# Mutations in a nanobody designed against a lysidine-tRNA(Ile) synthetase C-terminal domain-containing protein

The target was a lysidine-tRNA(Ile) synthetase C-terminal domain-containing protein from Prevotellaceae.

Target sequence: MHIPETGTYVLSDNLKLKVETEECGDRYEPSRAADCACLDASDIKFPLTLRHIQPGDRFVPFGMTGTKLVSDYLTDRKKNIFEKRAQLVLTDAQQRILWLVGERTDNRFRITPHTQRALRLTLQ

Starting nanobody (VHH), numbered sequentially rather than by an antibody scheme: QVQLVESGGGLVQAGGSLRLSCAASGSNSIPAAAGWYRQAPGKQRELVATIESDGSTDYADSVKGRFTISRDNAKNTVYLQMNSLKPEDTAVYYCRHFFPGRNSPLQYWGQGTQVTVSS

All structures and binding effects described here were predicted by computation, not measured in the laboratory.

## 1. F98Y

The predicted effect of F98Y, in CDR3, was negative. The binder's Phe98 had rested against target Thr112 and Pro113, whereas the tyrosine variant could not be placed reliably on the target. Tyrosine differs only by a hydroxyl group, which suggests that this site had little room or no partner for a polar ring tip. The starting design remained the running best.

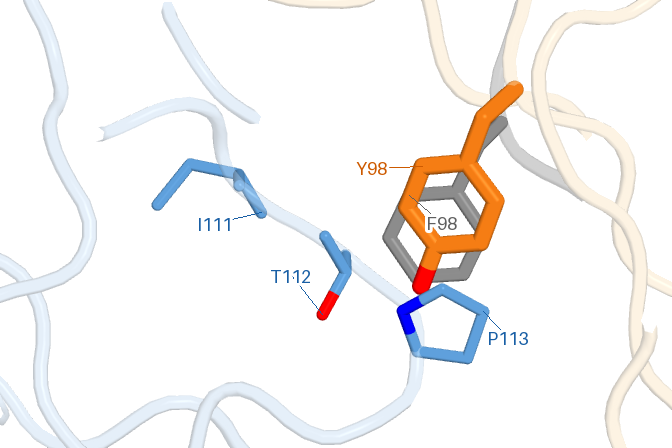
Close-up of F98Y, with the old side chain in gray, the new one in orange, and target Ile111, Thr112 and Pro113 in blue. Dashes in these pictures mark polar contacts in a single prediction; the text follows the consensus of the predictions, so the two can differ.

## 2. A33W

A33W, in CDR1, was disfavored by the calculation and was not kept. The binder's Ala33 had lain against target Pro113, and with tryptophan there, no dependable model of the complex emerged. A methyl group allows a close approach to a proline ring, and the much larger indole may have prevented it.

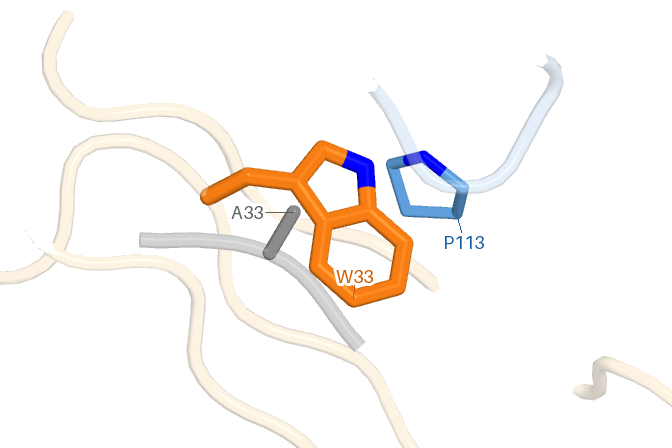
A33W beside target Pro113.

## 3. L106F

The CDR3 mutation L106F gave a predicted loss. The binder's Leu106 had contacted target Arg32, whose side chain offers a nonpolar stretch below its charged tip. The variant's binding geometry was uncertain, so a poor fit of the rigid ring can only be inferred. Leucine was retained.

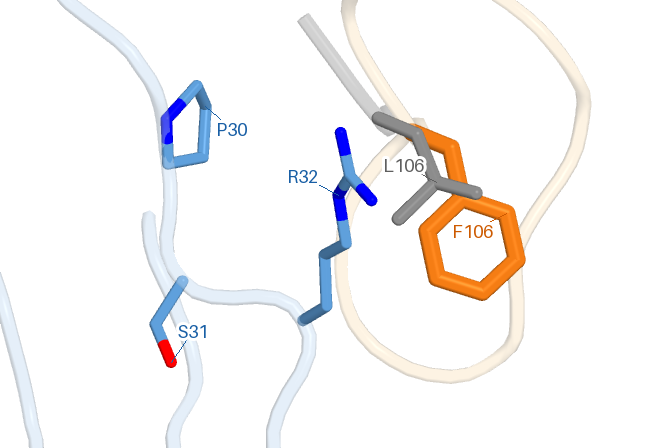
L106F with target Pro30, Ser31 and Arg32.

## 4. S53R

S53R, in CDR2, gave a predicted gain. Neither serine nor arginine at this binder position made a persistent contact with the target, so the contacts did not explain the result. The variant became the running best, and Arg53 was carried forward.

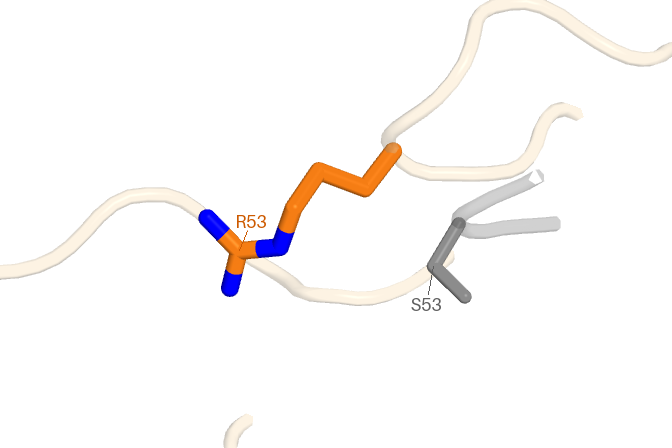
S53R, with no target residue near enough to be drawn.

## 5. Q107L

For Q107L, in CDR3, the predicted effect was strongly positive. The binder's Gln107 had leaned on target Tyr28, while Leu107 lay against Pro30 in the same loop. Leucine plausibly suited this surface because it can cover a nonpolar proline ring without burying an amide that needs hydrogen-bond partners.

Contacts also shifted elsewhere. The binder's framework Arg45 exchanged a hydrogen bond to the backbone of target Gly25 for close contact and a salt bridge with target Asp26. Binder Phe98 reached target Ile111, while binder Ser104 lost its contact with target Cys38. Q107L joined S53R in the running best.

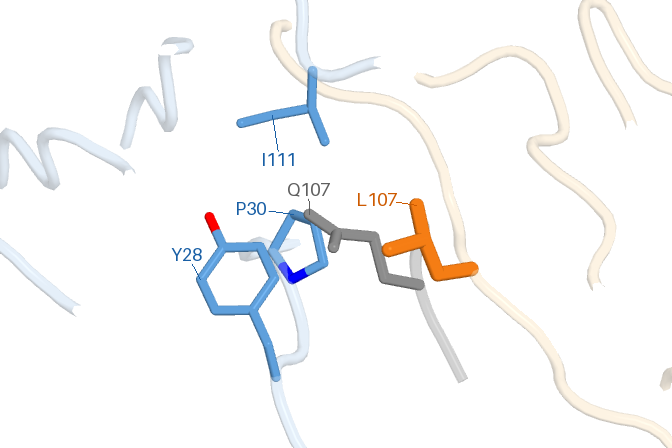
Q107L with target Tyr28, Pro30 and Ile111.

## 6. I30R

I30R, in CDR1, was disfavored by the calculation. Neither the old nor the new side chain engaged the target steadily. Elsewhere, binder Thr50 gained packing and a hydrogen bond with target His114, binder Ser104 met target Pro30, and binder Asn103 lost contact with target Ala37. These indirect changes did not clearly account for the outcome, and Ile30 was retained.

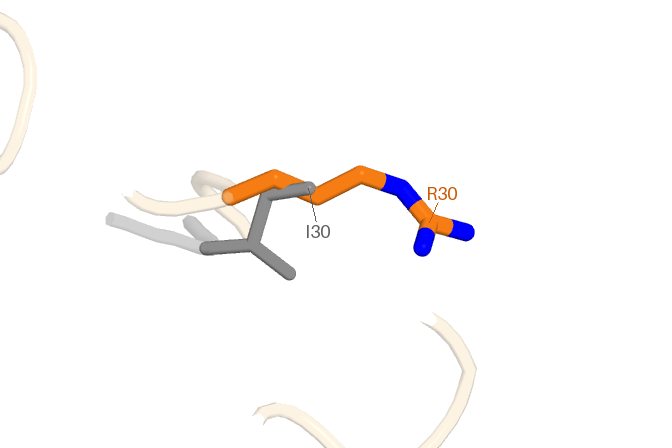
I30R, with no target residue close enough to appear.

## 7. R102K

R102K, in CDR3, produced a predicted loss. In the running best, the binder's Arg102 contacted target Ala34, donated a hydrogen bond to the backbone of target Glu103, and made a backbone hydrogen bond with target Arg104, whose like charge lay nearby.

Lys102 kept the Ala34 contact and the bond with Arg104 and avoided the close approach of charges, but it lost the bond to Glu103. Binder Asn103 also parted from target Ala37. Positive charge alone therefore seemed insufficient, and arginine's longer reach and broad hydrogen-bonding head may have mattered. The mutation was dropped.

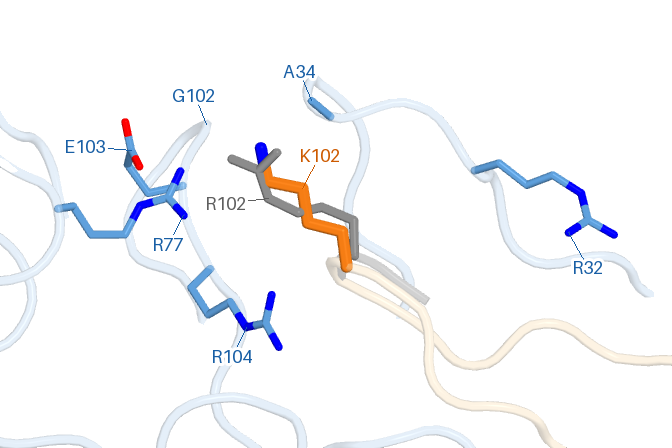
R102K among target residues including Ala34, Arg77, Glu103 and Arg104.

## 8. R96Y

R96Y, at the base of CDR3, had a strongly negative predicted effect. The binder's Arg96 had only grazed target Gly25, Asp26 and Tyr28, yet the variant yielded no trustworthy bound arrangement. Such light contacts did not explain so large an effect. Arginine may have supported the shape of CDR3 or complemented the charge of target Asp26, and it stayed in the running best.

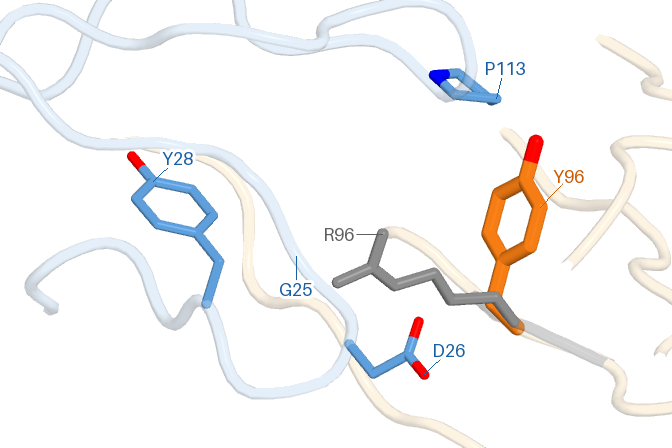
R96Y, with the variant laid onto the earlier design's pose, near target Gly25, Asp26, Tyr28 and Pro113.

## 9. L106F

L106F, now made in the design carrying S53R+Q107L, was disfavored by the calculation. This time the complex could be modelled, and binder Phe106 contacted target Arg32 as leucine had. Binder Arg102 also no longer sat close to the like charge of target Arg104. Neither observation explained the result, but a predicted loss in both backgrounds suggests that an aliphatic side chain fitted here better than an aromatic one. The running best was unchanged.

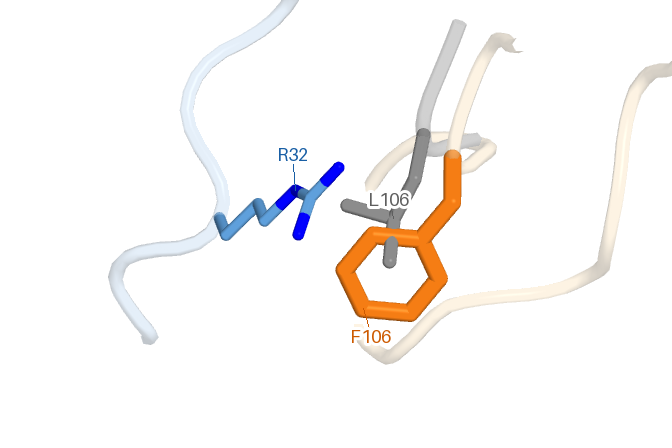
L106F beside target Arg32.

## 10. N103I

The CDR3 mutation N103I led to a large predicted loss. The binder's Asn103 had hydrogen-bonded to the backbone of target Ala34, Cys36 and Thr105. It had also nestled against target Ala37 and Thr105 and bonded to the latter through its own backbone.

With isoleucine, the calculation could not settle on a binding mode. An asparagine amide both donates and accepts hydrogen bonds, so a branched hydrocarbon in its place probably left the target's backbone groups without partners. Asn103 was kept.

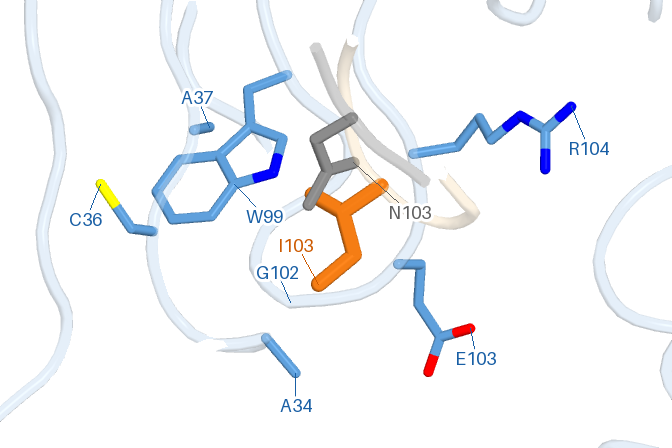
N103I among target residues including Ala34, Cys36, Ala37 and Trp99.

## 11. A34V+L107P

The predicted effect of A34V+L107P, in CDR1 and CDR3 respectively, was negative. Binder residue 34 only brushed target Pro113, whether it was alanine or valine. Binder Pro107 kept the contact with target Pro30 and added one with target Tyr28. Binder Thr50 gained contact with target His114, while binder Arg45 lost its packing against target Asp26.

Proline restricts the backbone and might have strained CDR3, but the effects of the two mutations could not be separated. Neither was carried forward.

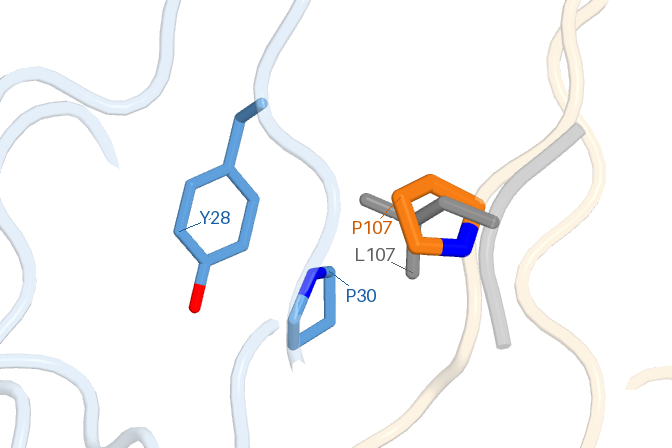
L107P with target Tyr28 and Pro30.

## 12. G101K+L107V

G101K+L107V, both in CDR3, was strongly disfavored by the calculation. Binder Gly101 had made only glancing contact with target Phe62 and Arg104, and binder Leu107 had covered target Pro30. The variant had no reliable placement on the target.

Lysine could have restricted a turn that needed glycine or brought positive charge too near target Arg104, and the shorter valine could have fallen short of Pro30. Either mutation might have been responsible, and both were discarded.

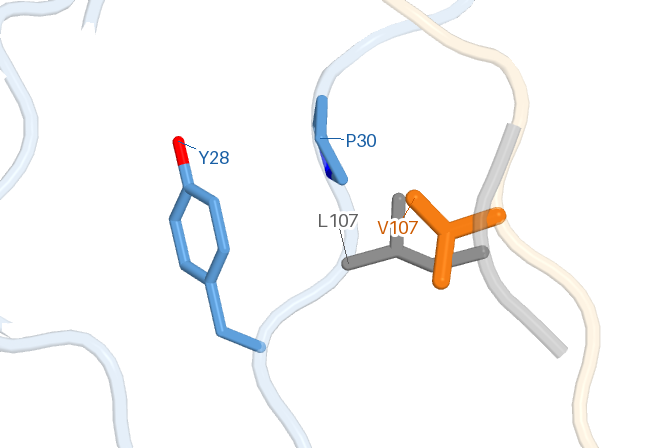
L107V with target Tyr28 and Pro30.

## 13. L107I

L107I, in CDR3, resulted in a predicted loss. Binder Ile107 still touched target Pro30. Binder Thr50 and Ser104 gained contacts with target His114 and Pro30, respectively, and binder Arg102 was no longer close to the charge of target Arg104.

These changes offered no evident reason for a loss. Since the two side chains are isomers, shape is the likelier cause, with isoleucine's branch next to the backbone perhaps fitting less well. Leu107 remained.

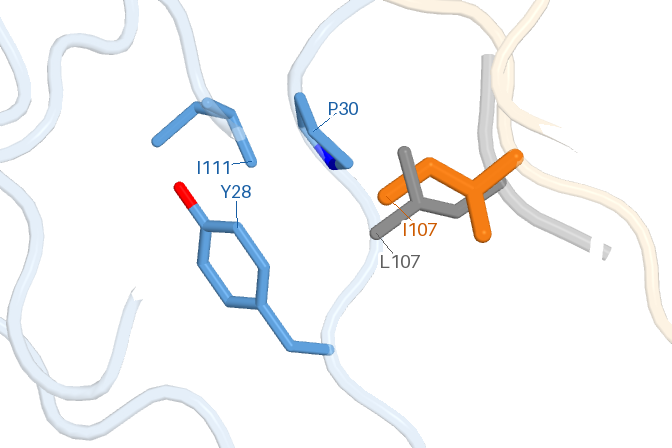
L107I with target Tyr28, Pro30 and Ile111.

## 14. R102Y+L107P

For the CDR3 pair R102Y+L107P, the predicted effect was strongly negative. Binder Tyr102 preserved arginine's contact with target Ala34 and its hydrogen bonds with target Glu103 and Arg104, while binder Pro107 touched target Tyr28 as well as Pro30. Binder Thr50 gained packing and a hydrogen bond with target His114, and binder Arg96 bonded to the backbone of target Gly25. Binder Phe98, however, lost target Ile111.

The largely preserved contacts did not explain the size of the loss. Removing the charge at 102 may have added to a cost of proline at 107, but neither mutation was tested alone. Neither was kept.

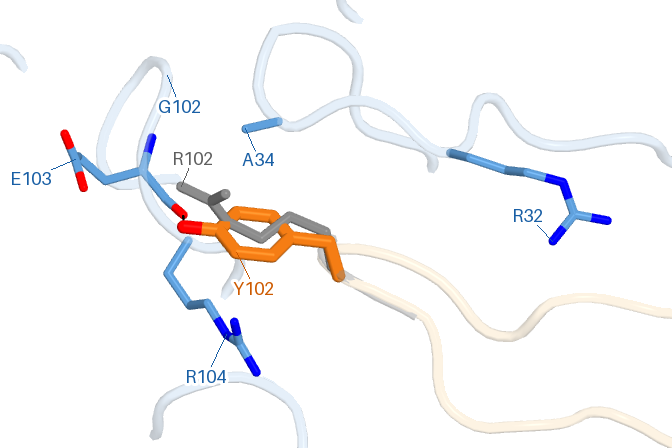
R102Y among target Arg32, Ala34, Gly102, Glu103 and Arg104.

## 15. A32L+L106I

A32L+L106I, in CDR1 and CDR3 respectively, was strongly favored by the calculation. Binder Ala32 had made no lasting contact, whereas Leu32 reached target Phe62, which binder Pro105 also touched. Binder Ile106 maintained leucine's contact with target Arg32. In addition, binder Thr50 met target His114, binder Arg102 formed a salt bridge with target Glu103, and binder Asn103 gained a hydrogen bond to target Trp99.

Covering more of the Phe62 ring with a nonpolar side chain is a plausible source of the gain, as is a subtle repositioning of CDR3 by isoleucine. Neither mutation could be credited alone, and both entered the running best.

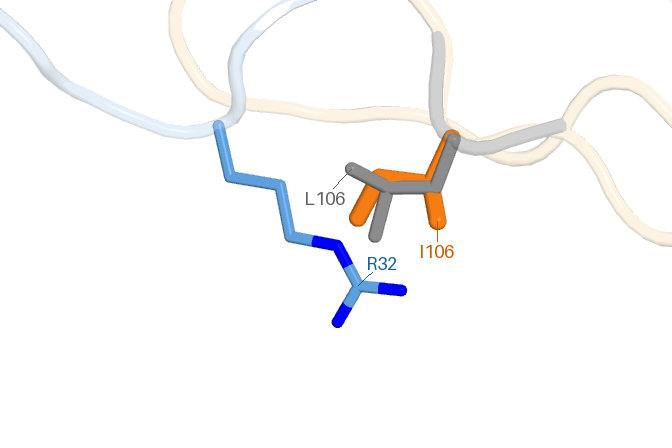
L106I beside target Arg32.

## The final design and what the predictions favor

The best design overall carried A32L+S53R+L106I+Q107L. It showed a large predicted gain over the starting nanobody, and its interface was modelled with confidence.

Final sequence: QVQLVESGGGLVQAGGSLRLSCAASGSNSIPLAAGWYRQAPGKQRELVATIERDGSTDYADSVKGRFTISRDNAKNTVYLQMNSLKPEDTAVYYCRHFFPGRNSPILYWGQGTQVTVSS

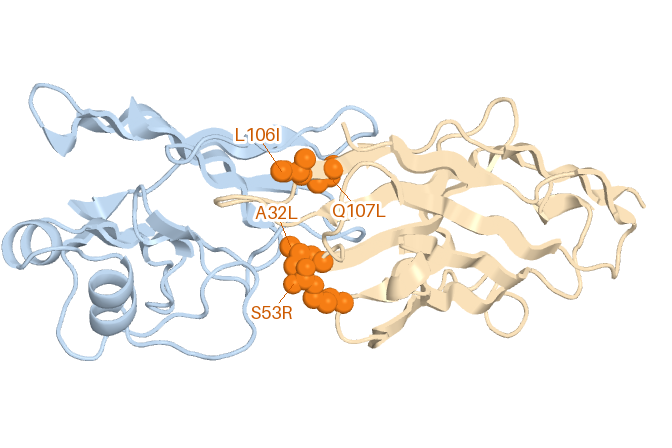
The whole final complex, with the target in pale blue, the binder in pale orange, and the side chains that differ from the start as orange spheres.

The predictions favor a binder whose CDR3 hydrogen-bonds to the target's backbone. Binder Asn103 supplied a small amide for target Ala34, Cys36 and Thr105, and binder Arg102 supplied a long, charged donor for target Gly102 and Glu103. Isoleucine at 103 was strongly disfavored, and even lysine at 102 gave a predicted loss.

Around this polar center, the predictions favor nonpolar side chains of particular shapes: leucine at binder position 107 for target Pro30, phenylalanine at 98 for target Ile111 to Pro113, and a small residue such as alanine at 33 for target Pro113. Binder Leu32 and Ile106, facing target Phe62 and Arg32, were favored as a pair. In the final model, binder Arg45 and Glu52 also formed salt bridges with target Asp26 and Arg110, and binder Asp58 bonded to target His114, although these positions were never varied.

The calculations argue against tryptophan at binder position 33, tyrosine at 98, phenylalanine at 106 and isoleucine at 107. They also favor Ile30, Arg53 and Arg96 over the alternatives tried, so a binder residue with little or no target contact should not be assumed free to change.